# Fitting two minibinder helices to a DUF98 protein

The surface covered by this binder belonged to a DUF98 domain-containing protein from a Planctomycetaceae bacterium. It took in two helical stretches, nearby loops and a little strand, mixing nonpolar side chains with acids and arginines. A 65-residue minibinder lay across it, using its third and fourth helices.

Target sequence: MPNILSSLVGHFFSSLDQLGSFKAIEVTELPEAYQSLLAHDDHMTVTVEAWHNSLVDVRVLDEKYQGSMYTRKIVLKLQRDNHPVQFGIMRVDLKDLPEIVKLEIQSQALPLGRIMIRHHLMRTVELCQLWKINPSPELRLYLQYEKEGAIYGRTARILVADKPAVELLEIVTA

Starting binder: MTPEEFVEVAEENGAELDEEKKQEILEKAKNASPRQRENMEYAKDWFKVFGVNEGLLDYLLEQMD

Every structure and outcome here came from computational prediction, and none was measured in a lab. Each design was made from the best one so far, the baseline, and compared with it. Mutations were always in the binder.

## Helix 4 and the target's loops

The first design changed Leu56 to Phe. The leucine had rested against the target's Glu49, Asn53 and Ser54. Predicted affinity was far lower, and the binder could not be placed reliably. The ring may have been too bulky for the site.

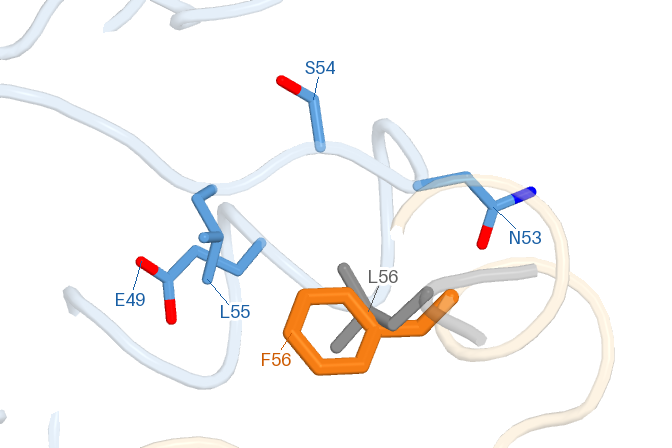
Leu56 to Phe near Glu49, Asn53, Ser54 and Leu55, with the old side chain in gray, the new one in orange and target residues in blue. Only one of the repeated predictions is pictured each time, with dashes for its possible hydrogen bonds; a bond that most other predictions lack is treated as absent in the text.

Next came Tyr59 to Phe, at a ring that touched the target's Ser54, Leu55 and Arg80 and hydrogen-bonded to its Gln79. This design ranked higher and became the baseline. Phenylalanine gave up the hydrogen bond but still lay against all four residues, suggesting that the ring mattered more than its hydroxyl.

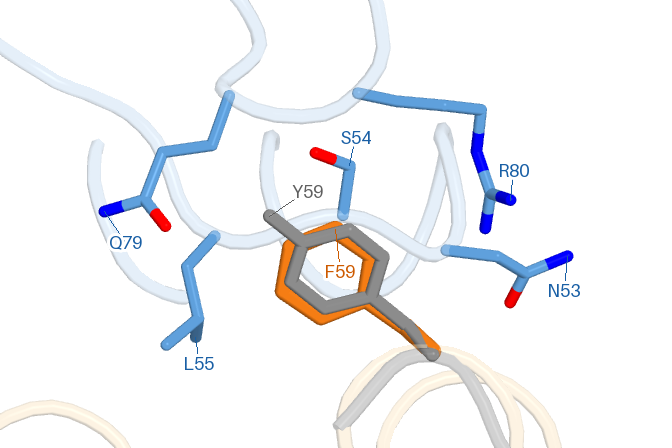
Tyr59 to Phe beside the target's Ser54, Leu55, Gln79 and Arg80.

## Helix 3 across the target's helices

Glu38 to Asp was paired with Phe50 to Tyr. The glutamate had formed a salt bridge with the target's Arg118, while the phenylalanine met its Val46 and Ile117. Predicted binding improved, and both mutations were kept. Asp38 paired with the target's Arg114 instead, and Tyr50 retained the nonpolar contacts while adding a hydrogen bond to the target's Asp42. Either change could have supplied the gain.

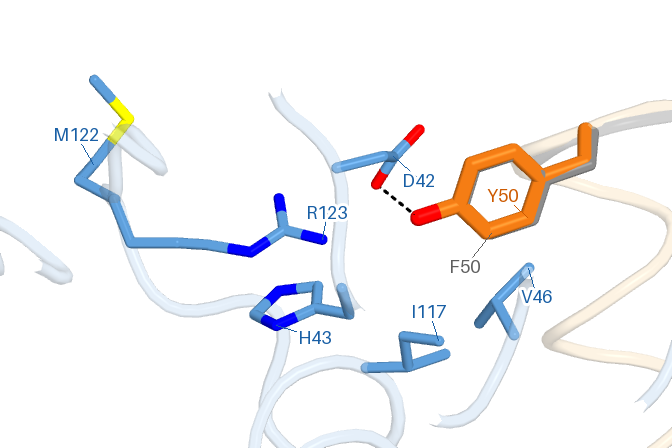
Phe50 to Tyr among the target's Asp42, Val46, Ile117 and Arg123.

Another design combined Asn39 to Phe with Tyr42 to Trp. Asn39 had touched the target's Leu55 and hydrogen-bonded to Gln79; Tyr42 had hydrogen-bonded to the target's Glu49 and leaned on Leu55 and Arg114. The pair ranked far lower, with no dependable binding arrangement. Two larger side chains may have crowded this patch, besides removing its polar partners.

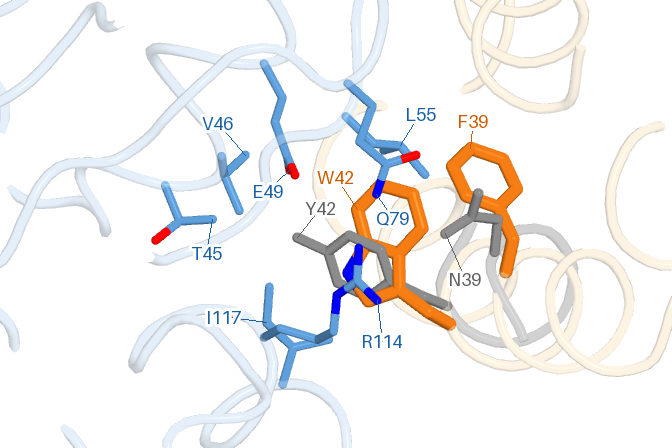
Asn39 to Phe and Tyr42 to Trp, overlaid on the earlier pose near the target's Glu49, Leu55, Gln79 and Arg114.

## Helix 4 at position 56

Leu56 to Phe was tried again on the updated baseline, where the leucine touched the target's Glu49, Asn53, Ser54 and Leu55. Predicted binding was sharply reduced. This time the complex could be modelled, and the ring kept only Leu55, although the binder's Phe59 picked up the target's Asn53. The ring apparently could not settle where leucine had.

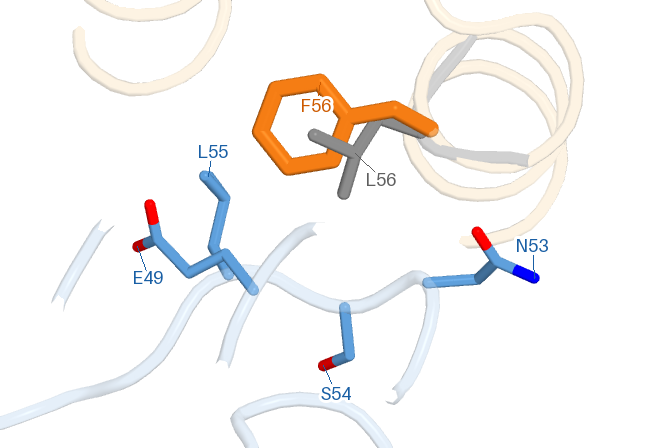
Leu56 to Phe beside the target's Glu49, Asn53, Ser54 and Leu55.

Leu56 to Ala shortened the side chain that met those same four target residues. It ranked far lower and yielded no trustworthy pose. Alanine probably left too much space unfilled, so avoiding bulk was not enough.

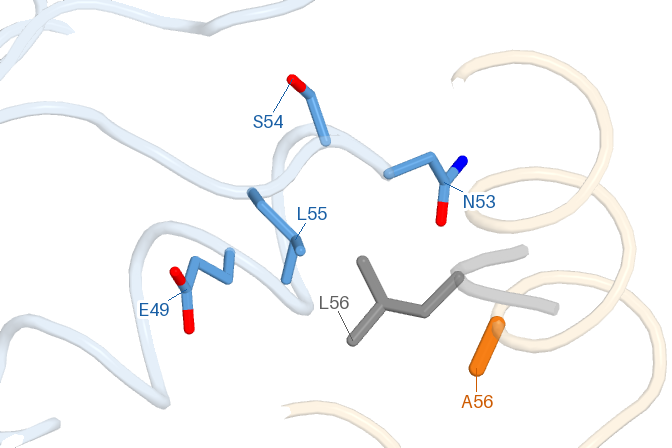
Leu56 to Ala, laid onto the earlier pose by the target's Glu49, Asn53, Ser54 and Leu55.

## Helix 3 and the loop after it

Met40 to Leu came together with Val49 to Leu. The methionine had no consistent target contact, and the valine only grazed the target's Ile117. Predicted affinity was higher, so both joined the baseline. Leu49 now sat against Ile117, and the binder's Asp38 gained a backbone hydrogen bond with the target's Arg114. Leucine's longer reach was a plausible cause, though Leu40, still off the interface, might have helped through the binder's fold.

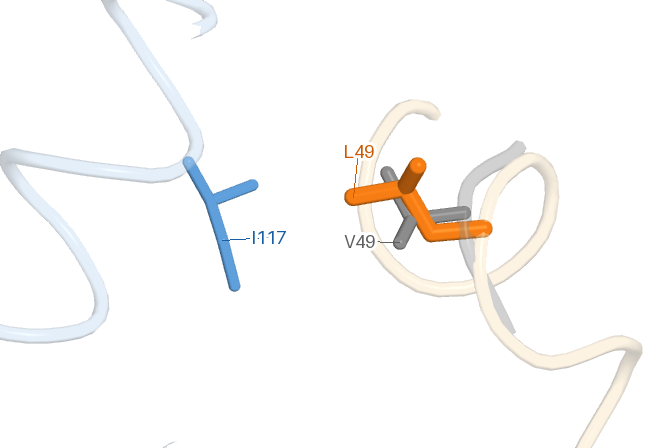
Val49 to Leu next to the target's Ile117.

Asn39 to His replaced an amide that touched the target's Leu55 and by now hydrogen-bonded to both Gln79 and Arg114. The design ranked lower. Histidine kept Leu55 but made neither bond. Neighboring contacts shifted too, with the binder's Asp38 losing its backbone hydrogen bond and Leu56 leaving the target's Glu49 and Asn53. The compact amide seemed better shaped to link the two polar partners.

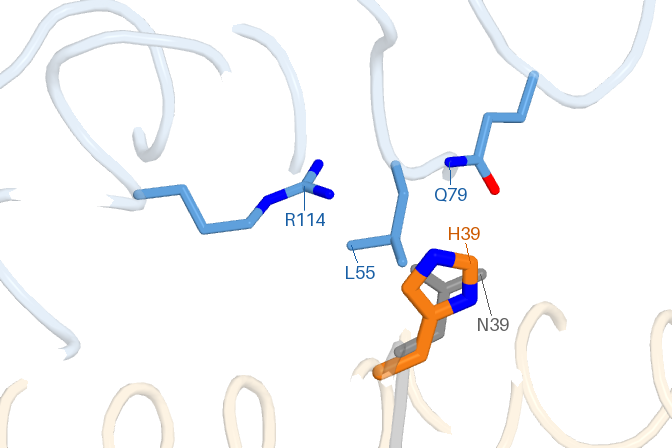
Asn39 to His with the target's Leu55, Gln79 and Arg114.

In the loop between the helices, the binder's Asn53 brushed the target's Ala50 and Asn53. Changing the binder's Asn53 to Pro left predicted binding essentially unchanged, and the baseline stayed. Proline made no lasting target contact, and small gains and losses elsewhere may have cancelled.

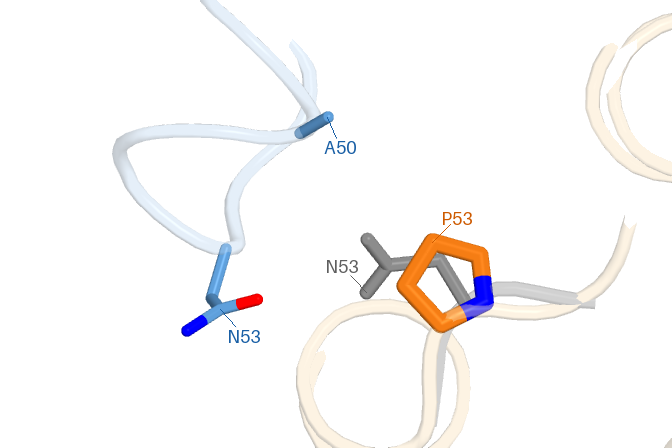
The binder's Asn53 to Pro near the target's Ala50 and Asn53.

## Both helices around the target's Leu55

Tyr42 to Lys was combined with Phe59 to Tyr. Tyr42 had hydrogen-bonded to the target's Glu49 and touched Leu55, Arg114 and Ile117, while Phe59 lay along its Ser54, Leu55, Gln79 and Arg80. Predicted affinity fell steeply. Lys42 put a positive charge beside the target's Arg114, and the binder's Asp38 lost its salt bridges to Arg114 and Arg118. Tyr59 regained its hydrogen bond to Gln79, but had already been the less favored ring. Repulsion and lost aromatic contact at position 42 probably added to that cost.

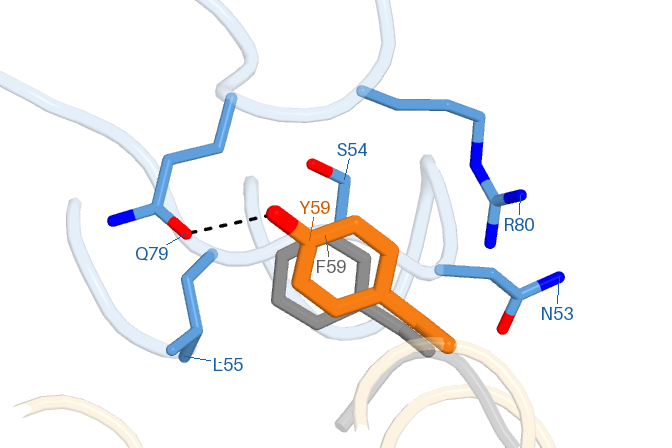
Phe59 to Tyr by the target's Ser54, Leu55, Gln79 and Arg80.

Farther along helix 4, Leu60 to Ala and Gln63 to Ala were made together. Leu60 had skimmed the target's Leu55, and Gln63 had hydrogen-bonded to its Gln79. This design ranked lower. Neither alanine held a target contact, suggesting that these outer positions contributed something, although their shares could not be separated.

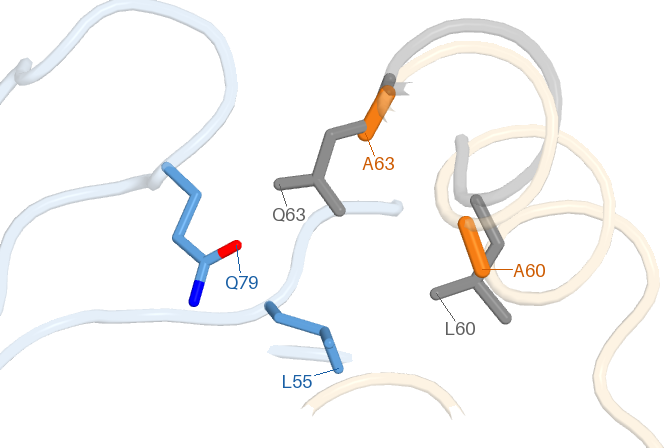
Leu60 to Ala and Gln63 to Ala opposite the target's Leu55 and Gln79.

## The contact face of helix 3

Asp38 to Glu accompanied Tyr42 to Ser. The aspartate had bridged the target's Arg114 and Arg118, and the tyrosine had spanned its Glu49, Leu55, Arg114 and Ile117. Predicted binding was greatly reduced. The binder shifted, leaving Glu38 without a steady partner and Ser42 against the target's Leu141, while the binder's Asn39 lost its bond to Arg114. Glutamate had formed a salt bridge in the starting design, so the missing ring was the likelier cause, though it was not tested alone.

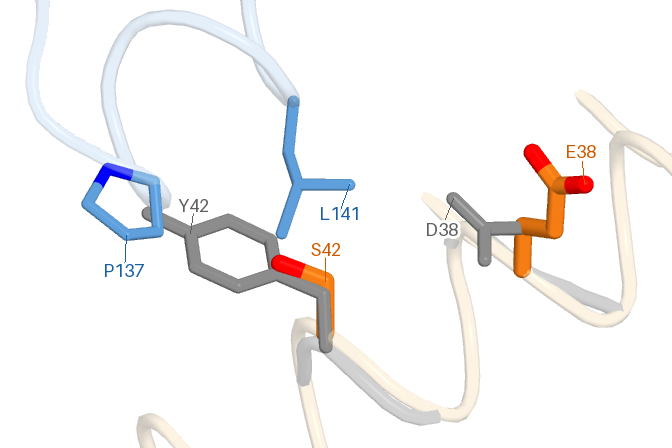
Asp38 to Glu and Tyr42 to Ser, with the old binder laid onto the new pose near the target's Pro137 and Leu141.

Trp46 to Val removed a large ring that covered the target's Val46 and Ala50 and hydrogen-bonded to its Glu49. The design ranked about the same, and tryptophan stayed in the baseline. The new valine made only glancing contact with the target's Val46 and Ile117. The contacts did not explain why so much could be lost at so little cost.

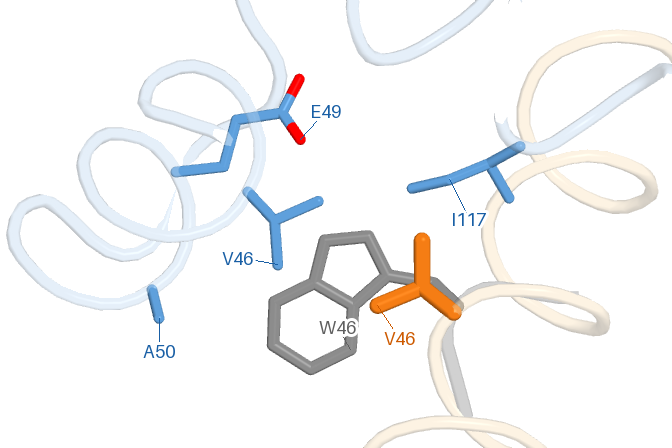
Trp46 to Val facing the target's Val46, Glu49, Ala50 and Ile117.

Asn39 to Leu was then joined with Trp46 to Asp. These replaced the amide bonded to the target's Gln79 and Arg114 and the ring over its Val46 and Ala50. Predicted affinity was much lower, and no convincing complex emerged. Leucine could not make the amide's hydrogen bonds, and aspartate would have brought a negative charge to a nonpolar patch beside the target's Glu49. Either might have been responsible.

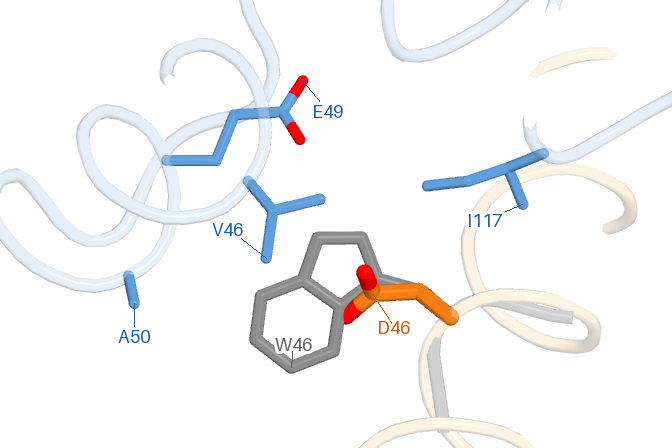
Trp46 to Asp, overlaid on the earlier pose with the target's Val46, Glu49, Ala50 and Ile117.

## Along the target's Asn53 to Asp57

One design made Arg35 to Asp and Leu56 to Arg. Arg35 had formed a salt bridge with the target's Asp57, and Leu56 had nestled against its Glu49, Asn53 and Ser54. It ranked far lower, and the binder's position was uncertain. Asp35 would have set acid against acid, while Arg56 put a long, charged chain where other replacements had already fared poorly.

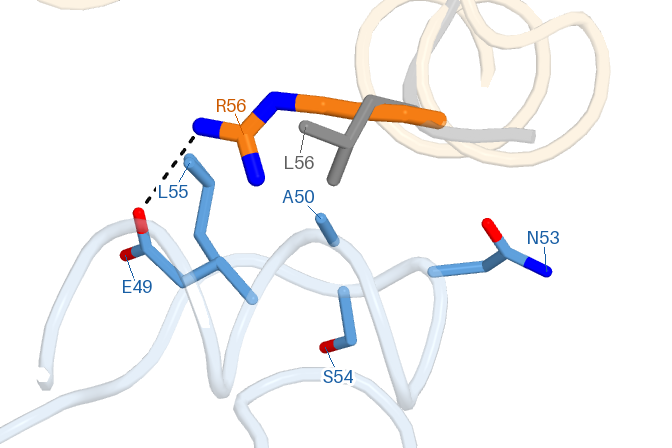
Leu56 to Arg near the target's Glu49, Asn53, Ser54 and Leu55.

Leu56 to Ile and Phe59 to Ile altered the two side chains that together covered the target's Glu49, Asn53 to Leu55, Gln79 and Arg80. Predicted binding was reduced. Ile56 kept leucine's contacts and added Leu55, but Ile59 reached only Arg80, and the binder's Gln63 moved its hydrogen bond to the backbone of Gln79. That pattern pointed toward the loss of the broad ring, without clearing Ile56.

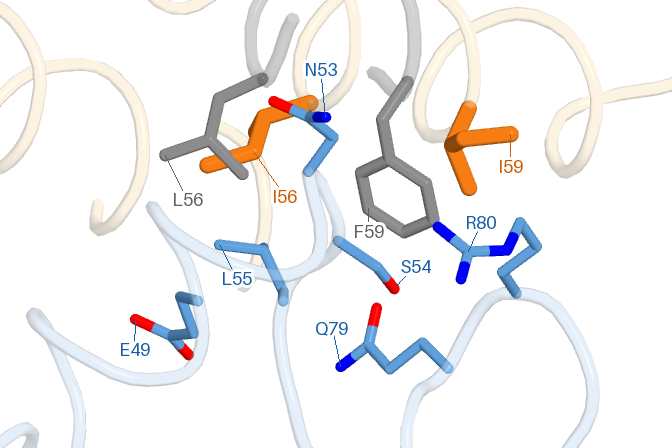
Leu56 to Ile and Phe59 to Ile along the target's Glu49, Asn53, Ser54, Leu55, Gln79 and Arg80.

Tyr42 to Gln and Phe59 to Gln exchanged both rings that touched the target's Leu55 for flexible amides. The result ranked far lower. Gln42 hydrogen-bonded to the target's Arg114 and Gln59 met its Asn53, Ser54 and Arg80, but neither reached Leu55. The binder's Asp38 and Asn39 also lost their bonds to Arg114. One new polar contact apparently could not replace the rings' coverage.

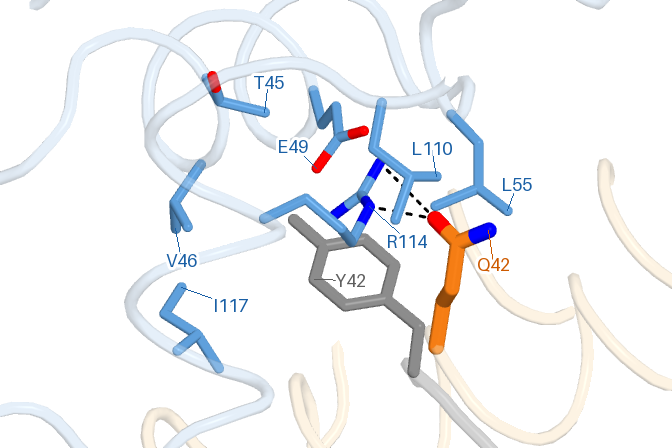
Tyr42 to Gln among the target's Glu49, Leu55, Arg114 and Ile117.

Leu56 to Asn was paired with Phe59 to Tyr, changing the leucine against the target's Glu49, Asn53 and Ser54 and the ring beside its Gln79 and Arg80. Predicted affinity dropped a long way, with no reliable placement of the binder. Tyr59 had supported a pose before, so the polar Asn56 was the stronger suspect.

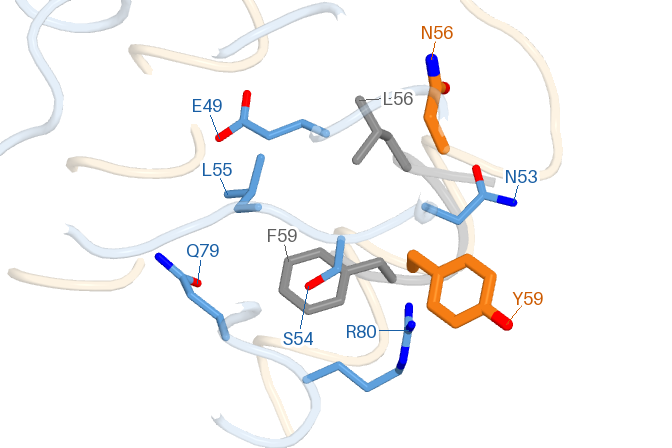
Leu56 to Asn and Phe59 to Tyr, shown with the target's Glu49, Asn53, Ser54, Leu55, Gln79 and Arg80.

## The whole interface

The best design carried Glu38 to Asp, Met40 to Leu, Val49 to Leu, Phe50 to Tyr and Tyr59 to Phe. It ranked far higher than the start, and its interface was predicted with confidence.

Final binder: MTPEEFVEVAEENGAELDEEKKQEILEKAKNASPRQRDNLEYAKDWFKLYGVNEGLLDFLLEQMD

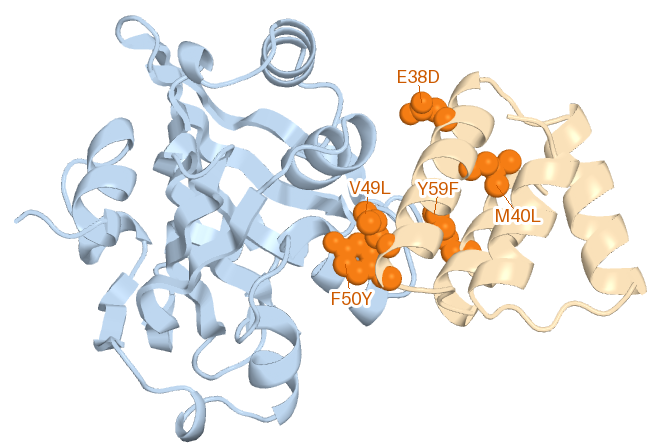
The final complex, with the target in pale blue, the binder in pale orange and side chains that differed from the start as orange spheres.

The predictions favored three central binder residues: Tyr42 between the target's Glu49, Leu55 and Arg114; Leu56 against its Glu49, Asn53 and Ser54; and Phe59 across its Leu55, Gln79 and Arg80. Leucine at 56 outranked both phenylalanine and alanine, and phenylalanine at 59 outranked tyrosine. Every design that replaced Tyr42 ranked far lower, though each carried a second mutation.

Around them, the models favored a small amide at binder position 39, linking the target's Gln79 and Arg114. Support from paired mutations extended to Asp38 by the target's Arg114 and Arg118, Leu49 against its Ile117, Tyr50 reaching its Asp42 and Arg123, Gln63 by its Gln79 and Arg35 opposite its Asp57. Binder position 46 tolerated valine, and 53 tolerated proline. The changes to avoid, by these predictions, were resizing Leu56 or making it polar, giving up the rings at 42 and 59, and placing like charges beside the target's Arg114, Glu49 or Asp57.